The target was the CinA C-terminal domain-containing protein from Flavobacterium.

Target sequence: MAIKIVLECAQQIAAHGYKIAFVESATAGRMCAEFSLSPLSGKFLHGGISCYEVFIKENILKVPHELIEKHTPESAEVTAALAKHSMQLFKCDIVVAVTGLVSFGGSETEEKPVGTIFIHMLFPCGCISDRKVFSGNPEDIVLQTVQHAAELIIRKLESMGSIPQHT

Starting minibinder sequence: SSEMLKYLQDTKKEKGFETVDELFFYLLKKGKYDGVIYDDDGTAIITYKVNGVEKIIIVKISELQ

A model of the two together, with the target as the first chain:
């Protein structure tokens, strides 16, 4: 069964006639998979790539090595570059890129603790850069990321022609 | 508010950022703001929290250049 907010998000994407692709490091394909459970997936789902290791980010997705060295693989800058380069590859309406830390042993710091997630989204009419710190075990962090991404997409699509009100 | 707009303008100037993207990536890295939504009309919607309550700042990108 698809997550309720993901089903709502899928309706909005399909209603606009958009195709979406996912570029996932920390979530490792789980976001694309959760959206694929929508009965509408054939109308909106373009595809995705799991870019877990730096090799994939650099060699397949062409993110510059120096950018990754300067900012770490888990950063707003690298996430934005992943989205930009993937849009050129996928040529769809929406790209969602995700990096972050779901467990210890990575680039975590006091300012970037485990649970930190960066999201960057490209739309036909703008973009989103987002950072959250989620809690729980690795799957909790991944699923909260999926739900949060769905919320962001809905906000962006609803803001087309108006400014959204947050609650 | 004008106080938050001034803070954003001052931060960009103080840090010597050439682009608005550099400013927002910096602020995201520091955890000062939760996210930024950009529209094609040059509007940026910035979200943050005060005591657990989500707040919104709406700015024109031109006001940050």
């Amino acid at each position: 069964m698809a997550i309720k907010i993901v089903l709502e998000c899928a309706q909005q994407i399909a209603a606009h006639g958009y195709k979406i692709a996912f570029v996932e490091s920390a979530t490792a394909g789980r976001m694309c998979a959760e959206f694929s459970l929508s009965p509408l997936s054939g109308k909106f789902l373009h595809g995705g790539i799991s870019c877990y290791e730096v090799f994939i980010k650099e060699n397949i997705l062409k993110v510059p090595h120096e950018l990754i060295e300067k900012h770490t693989p888990e950063s707003a800058e690298v996430t934005a570059a992943l989205a930009k380069h993937s849009m050129q590859l996928f040529k769809c309406d929406i790209v969602v890129a995700v990096t972050g830390l779901v467990s210890f042993g990575g680039s975590e710091t006091e300012e970037k603790p485990v649970g930190t997630i960066f999201i960057h989204m490209l739309f036909p009419c703008g973009c989103i850069s987002d950072r959250k710190v989620f809690s729980g075990n690795p799957e909790d962090i991944v699923l909260q990321t999926v739900q949060h991404a769905a919320e962001l997409i809905i906000r962006k699509l609803e803001s087309m022609g108006s400014i959204p009100q947050h609650t | 508010s004008s106080e938050m707009l001034k803070y954003l303008q001052d931060t960009k100037k103080e840090k010597g950022f050439e682009t608005v993207d550099e400013l927002f990536f910096y602020l995201l890295k520091k955890g000062k703001y939760d996210g930024v939504i950009y529209d094609d009309d040059g509007t940026a919607i910035i979200t943050y929290k005060v005591n657990g309550v989500e707040k919104i700042i709406i700015v024109k990108i031109s006001e940050l250049q």

All structures and binding outcomes here were predicted by computer, and none was measured in an experiment.

## Round 1: Y38->R

Y38, on the binder's first strand, lay against target C127 and made backbone hydrogen bonds with target C127 and K156. Y38->R came out ahead of the starting design in the prediction and became the incumbent, the base for further edits. Arginine kept the same contacts, so they did not explain the gain. A long, flexible side chain may have suited the site better than a rigid ring.

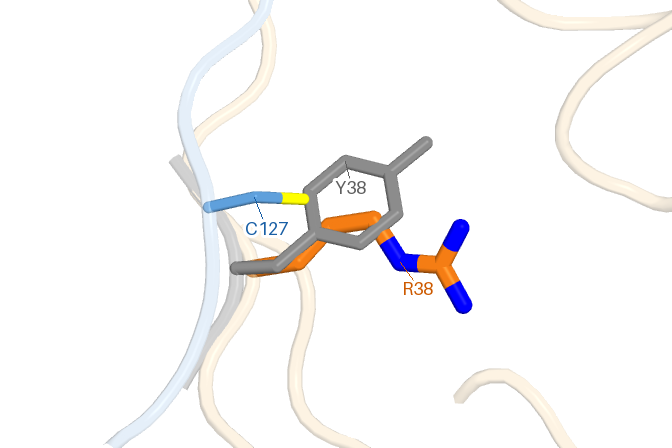
Binder edit Y38->R beside target C127, with the old side chain in gray, the new one in orange and target residues in blue. Throughout, dashed lines are the polar contacts of just the one model drawn; the discussion ignores those that don't recur across predictions.

## Round 2: K29->I and V36->R

K29->I replaced a lysine on the binder's second helix that only grazed target E111 and R131. V36->R replaced a first-strand valine whose backbone paired with that of target S129. Together they came out far behind in the prediction and were dropped. The binder could not be reliably placed on the target, and neither edit could be blamed separately.

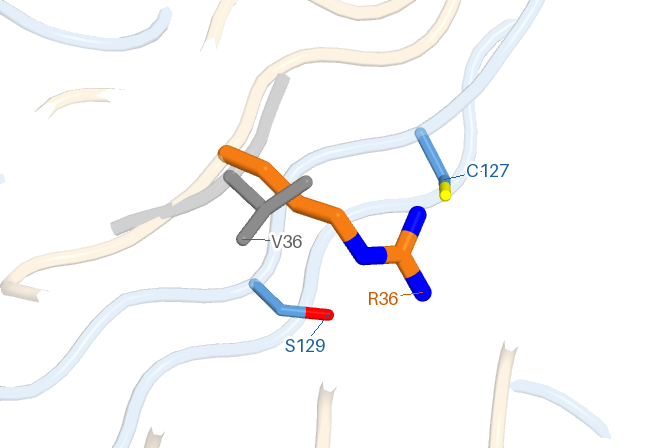
Binder edit V36->R with target C127 and S129.

## Round 3: F25->I and L28->F

F25->I and L28->F both altered the second helix, where F25 rested on target A76, E77 and A80. L28 touched target A76, S129 and R131, with a backbone hydrogen bond to the last. In the prediction the pair fell far behind the incumbent. No dependable binding arrangement emerged, perhaps because reshaping this hydrophobic face spoiled its fit.

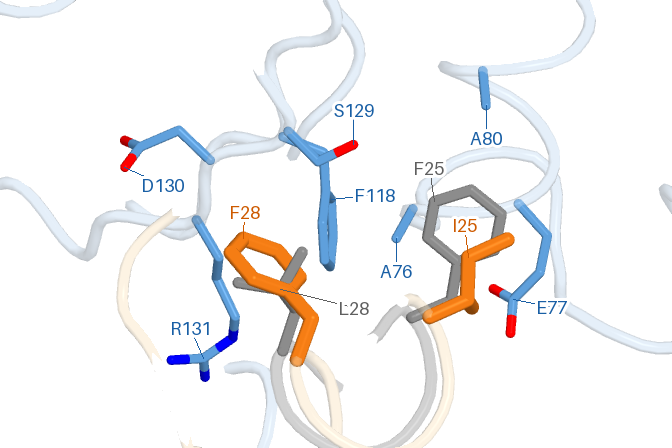
Binder edits F25->I and L28->F among target residues including A76, E77, A80, S129 and R131.

## Round 4: D39->L

D39, at the end of the binder's first strand, formed a salt bridge with target K156. D39->L came out behind in the prediction, so aspartate stayed. The variant's placement on the target was uncertain. Leucine cannot pair with a lysine's positive charge, which made the missing bridge a likely cause.

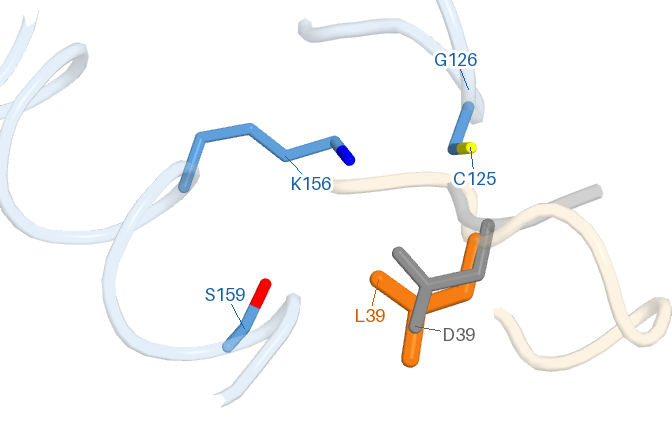
Binder edit D39->L with target C125, G126, K156 and S159.

## Round 5: R38->M

R38->M replaced the arginine that leaned on target C127 and bonded through its backbone to target C127 and K156. The prediction put it about level with the incumbent, and arginine was retained. Methionine preserved those contacts, while binder L28 reached target D130 and binder I37 reached target K156. The tie suggested that a positive charge was dispensable here.

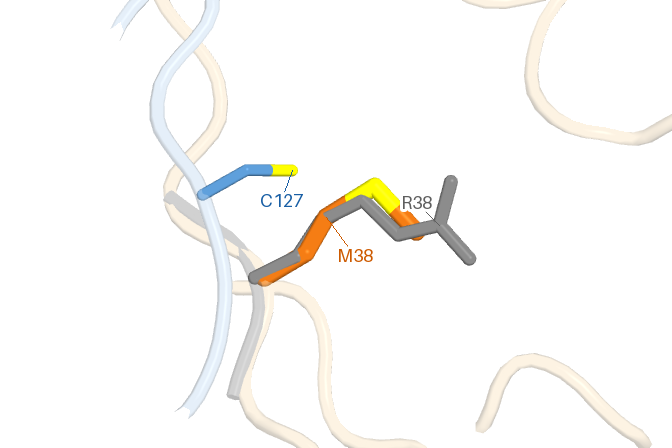
Binder edit R38->M next to target C127.

## Round 6: I37->M and D40->N

I37->M changed a first-strand residue that sat against target I128, and D40->N changed a loop residue that touched target C125. The pair came out far ahead in the prediction, and both edits entered the incumbent.

M37 spanned target I128, R155 and K156. N40 still touched target C125 and added hydrogen bonds to the target backbone at P124 and C125. Elsewhere, binder K30 met target E111, and binder E54 formed a salt bridge with target R155. Broader packing and longer backbone pairing could each have helped, but this round did not separate them.

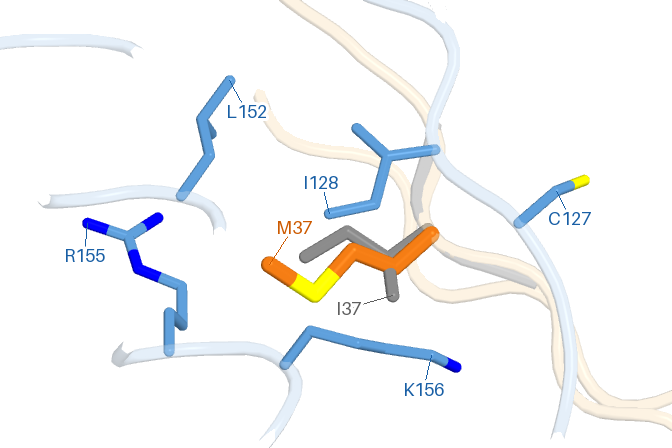
Binder edit I37->M with target C127, I128, L152, R155 and K156.

## Round 7: K29->R

Binder K29 made only glancing contact with target E111 and R131. With K29->R the design came out behind in the prediction, leaving the incumbent unchanged. Arginine formed a salt bridge with target E77, and binder L28 gained contact with target A76, so the contacts offered no clear reason. Fitting a bulky side chain here may have cost more than the bridge returned.

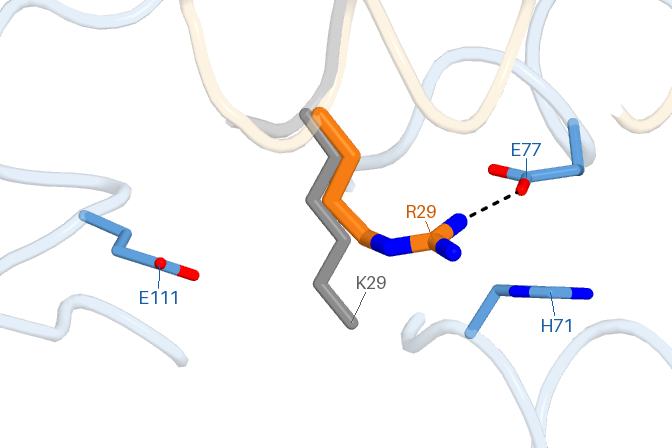
Binder edit K29->R with target H71, E77 and E111.

## Round 8: K29->N

K29->N put a shorter, neutral side chain in place of the same lysine at the fringe of target E111 and R131. It came out far ahead in the prediction and was carried forward.

Asparagine hydrogen-bonded to target E77 and to the backbone of target A76, and binder L28 settled against that alanine. Binder L28 lost its backbone bond to target R131, and binder K30 and E54 lost their contacts with target E111 and R155, respectively. A short amide well placed against the target helix probably outweighed those losses.

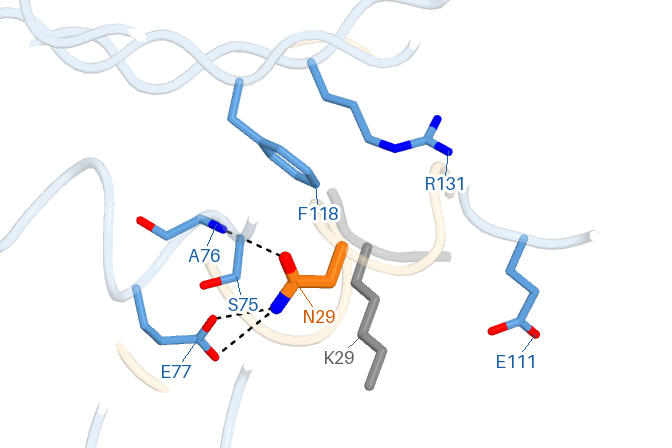
Binder edit K29->N among target S75, A76, E77, E111, F118 and R131.

## Round 9: M37->D

Binder M37 lay across target I128, R155 and K156. The prediction placed M37->D behind the incumbent, and methionine stayed. Aspartate still touched target I128 and K156 and made a salt bridge with the lysine, but no longer reached R155. Binder L28 stopped packing against target D130 and R131, though its backbone bond to R131 returned. The charge pair apparently could not replace methionine's reach and fit.

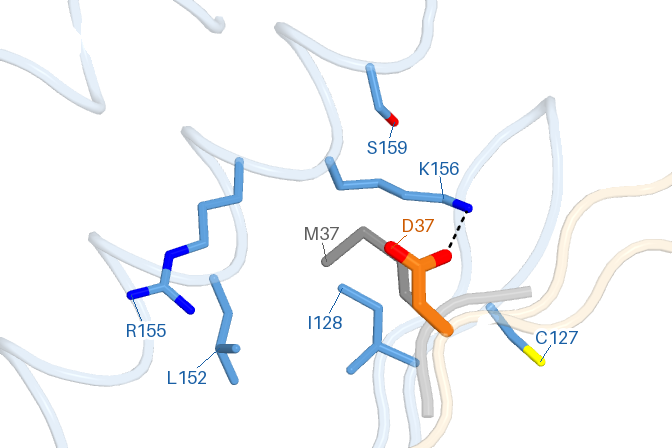
Binder edit M37->D near target residues including I128, R155 and K156.

## Round 10: K49->R

K49, on the binder's second strand, sat close to another positive residue, target K132. K49->R came out neither ahead nor behind in the prediction and was not adopted. Arginine made no persistent contact with the target, which suggested that the nearby like charges had cost little.

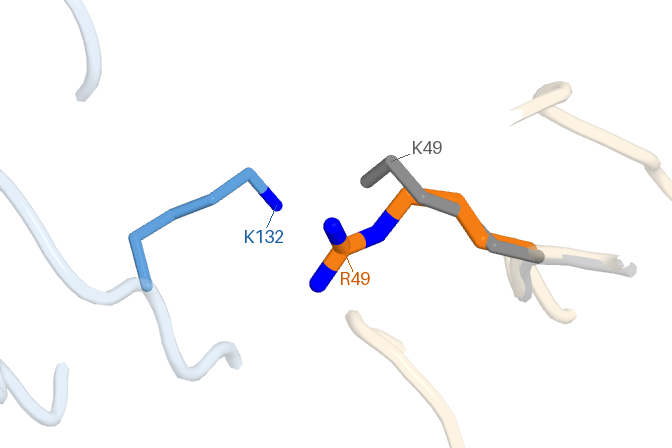
Binder edit K49->R with target K132.

## Round 11: R38->N

R38->N shortened the strand residue that rested on target C127 and made backbone bonds to target C127 and K156. This variant finished far behind in the prediction and was discarded. Those contacts all survived, but binder N40 traded its backbone pairing with target C125 for a bond to the backbone of target G126. Binder L28 traded packing against target R131 for a backbone bond. Asparagine's weak preference for strands may have unsettled the pairing.

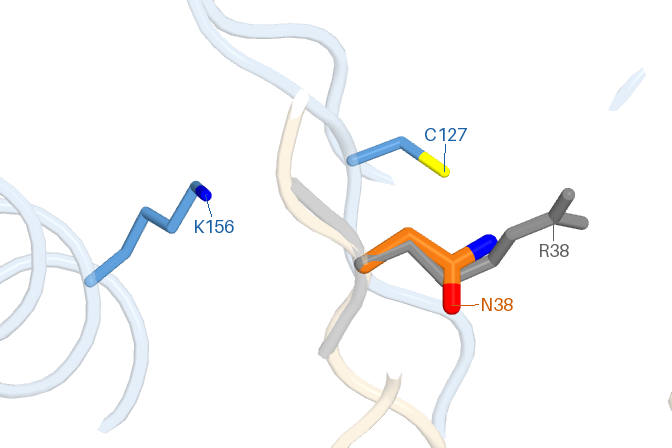
Binder edit R38->N with target C127 and K156.

## Round 12: N40->F

In the binder's loop, N40 touched target C125 and hydrogen-bonded to the target backbone at P124 and C125. N40->F came out far behind in the prediction, and the incumbent stood. The ring lay against target P124, C125 and G126, keeping the backbone bond to C125 but losing the bond to P124. Binder E54 regained its bridge to target R155. The target loop seemed to favor a small hydrogen-bond donor over extra hydrophobic surface.

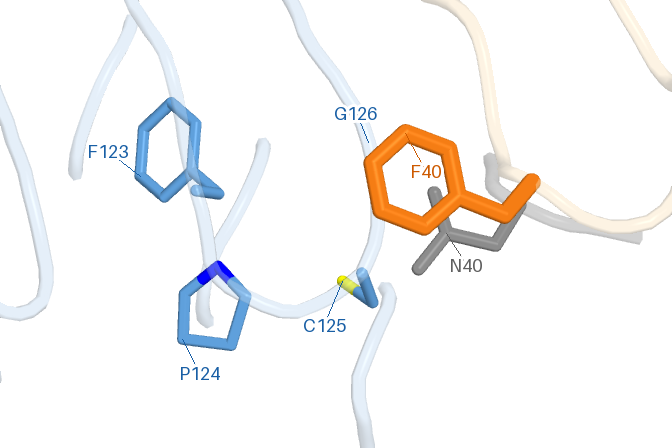
Binder edit N40->F with target F123, P124, C125 and G126.

## Round 13: L28->F

Binder L28 nestled among target A76, S129, D130 and R131, between a helix and a strand. Made alone this time, L28->F landed far behind in the prediction, so leucine remained. Phenylalanine gained a backbone bond to target R131 but lost touch with D130, and binder N29 lost its bond to target A76. The ring probably fitted poorly and disturbed its neighbor.

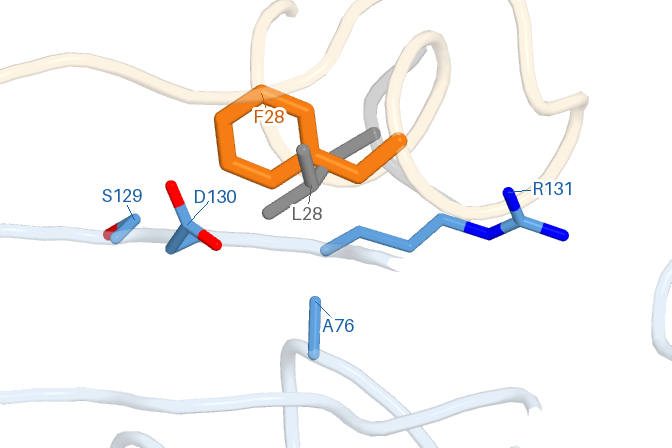
Binder edit L28->F with target A76, S129, D130 and R131.

## Round 14: R38->Y

R38->Y restored the starting residue where arginine touched target C127 and bonded through its backbone to target C127 and K156. In the prediction it came out far behind, and arginine was kept. The position's contacts were unchanged, and binder L28 gained a backbone bond to target R131, leaving the loss unexplained. The direction agreed with round 1, with a wider gap in this background.

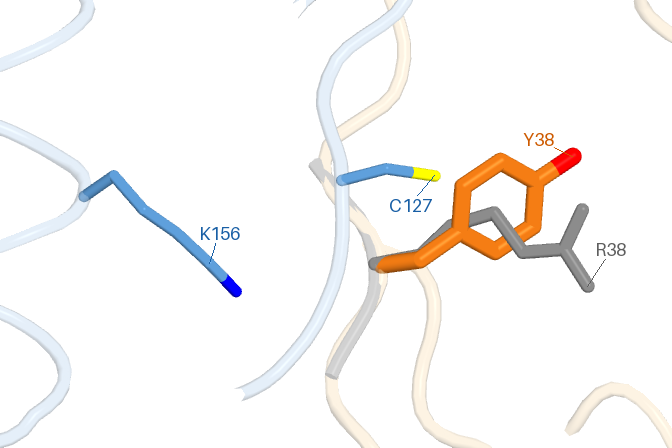
Binder edit R38->Y beside target C127 and K156.

## Round 15: N29->Q

Binder N29 hydrogen-bonded to target E77 and the backbone of target A76. N29->Q, which lengthened the side chain by one carbon, came out behind in the prediction and was set aside. Glutamine kept the A76 bond and touched target S75 and F118, while binder F25 reached target H120. The E77 bond was gone, however, suggesting that asparagine's length was what let it serve both partners.

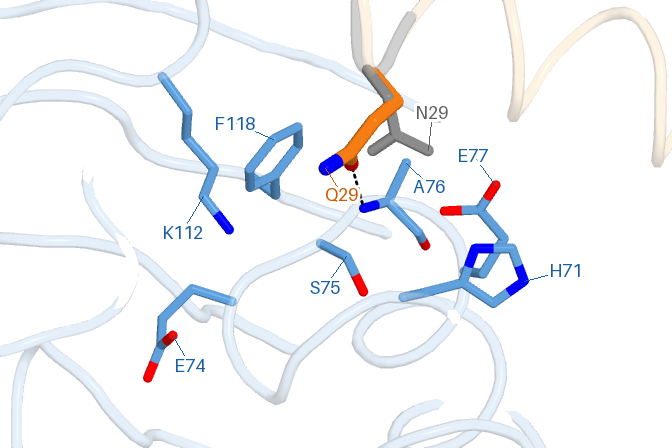
Binder edit N29->Q among target residues including S75, A76, E77 and F118.

## Round 16: L28->P

L28->P replaced the helical leucine seated against target A76, S129, D130 and R131. The prediction left it far behind the incumbent. Proline lost all of that packing and made only a backbone hydrogen bond to target R131. It lacks both leucine's reach and a backbone amide hydrogen, so it probably underfilled the site and may have distorted the helix.

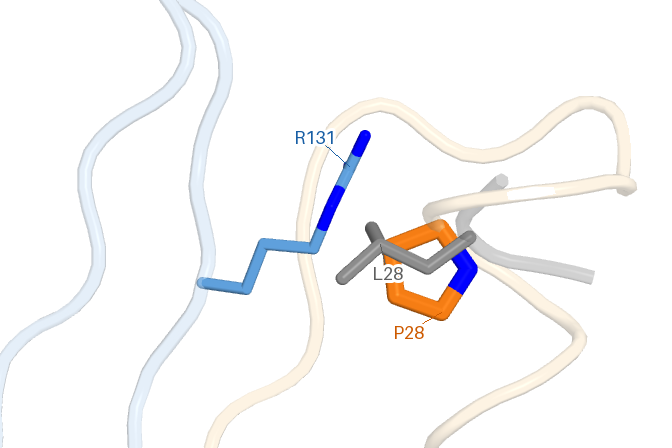
Binder edit L28->P with target R131, the old binder laid onto the new pose.

## Round 17: L28->R and D39->G

L28->R changed the leucine touching target A76, S129, D130 and R131, and D39->G changed the aspartate paired with target K156. The combination came out far behind in the prediction, and neither edit was kept. No trustworthy bound structure resulted. A large charged group in a snug site or the loss of the salt bridge could have been responsible.

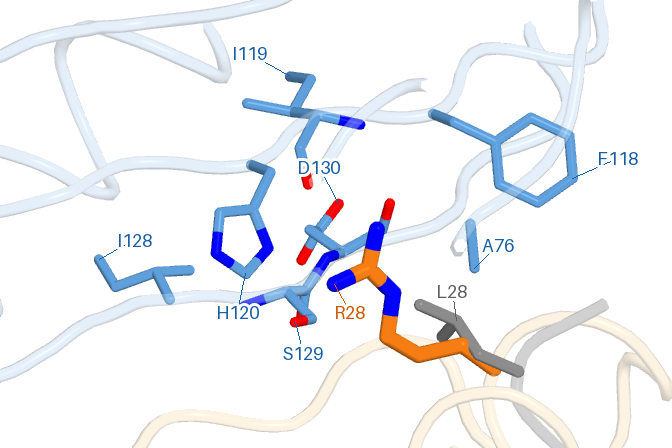
Binder edit L28->R near target residues including A76, F118, H120, S129 and D130, the variant laid onto the earlier design's pose.

## Round 18: M37->I

M37->I returned the starting residue to the position covering target I128, R155 and K156. It came out far behind in the prediction, so methionine stayed. Because binder N40 was unchanged, this showed that methionine mattered in its own right.

Isoleucine touched the same target residues, while binder L28 exchanged packing against target R131 for a backbone bond. The contacts explained little. Isoleucine's branch next to the backbone may have fitted less well than methionine's flexible chain.

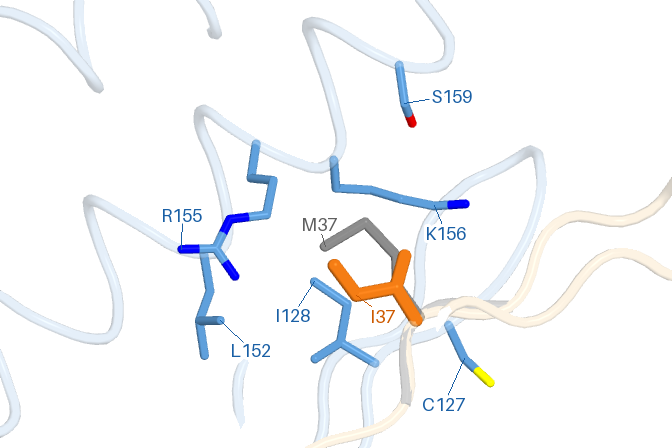
Binder edit M37->I near target residues including I128, L152, R155 and K156.

## Round 19: K30->M and K49->Y

K30->M replaced a second-helix lysine that brushed target E111, and K49->Y replaced the lysine near target K132. The two came out behind in the prediction and were dropped. M30 had no lasting target contact, and Y49 only skimmed target K132. Binder F25 reached target H120, and binder N40 bonded to the backbone of target G126. These changes neither explained the loss nor assigned it to one edit.

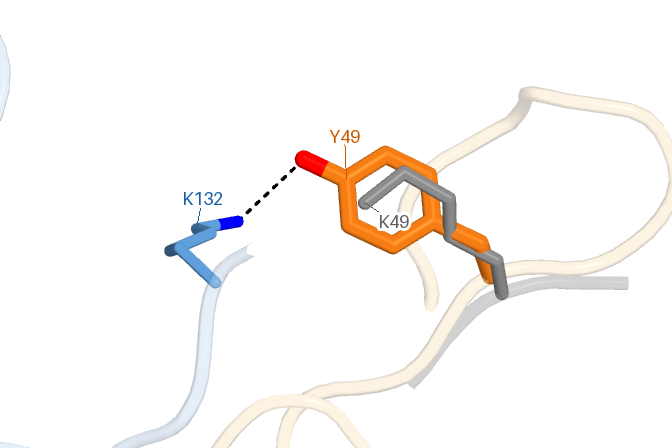
Binder edit K49->Y with target K132.

## The final design

The best design was the incumbent from round 8, carrying K29->N, I37->M, Y38->R and D40->N. It came out far ahead of the start in the prediction, with a confidently modelled interface.

Final sequence: SSEMLKYLQDTKKEKGFETVDELFFYLLNKGKYDGVMRDNDGTAIITYKVNGVEKIIIVKISELQ

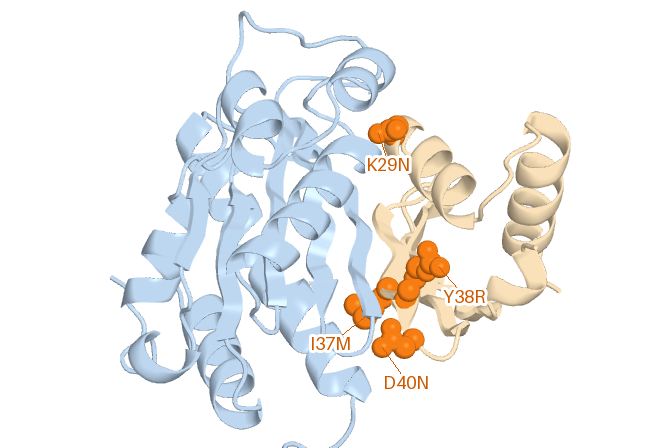
The whole final complex, with the target in pale blue, the binder in pale orange and side chains that differ from the start as orange spheres.

## What the predictions favored

The modelled interface rested on strand pairing, with the backbones of binder D34, V36, R38 and N40 bonded to target R131, S129, C127 and C125, respectively. Along this stretch of the binder, the predictions favored methionine at 37 and a long, flexible residue at 38, either arginine or methionine. They also favored aspartate at 39, facing target K156, and a small hydrogen-bonding residue at 40, although D40->N was never tested alone.

On the binder's helix, the predictions favored leucine at 28 and asparagine at 29, whose short amide served target A76 and E77. Binder F25 covered the same target helix but was never edited alone.

The choices predicted to weaken binding were phenylalanine or proline at 28, longer polar side chains at 29, isoleucine or aspartate at 37, tyrosine or asparagine at 38, leucine at 39 and phenylalanine at 40. New salt bridges at 29 and 37 brought no predicted gain, so side-chain length and shape appeared to count for more there than complementary charge.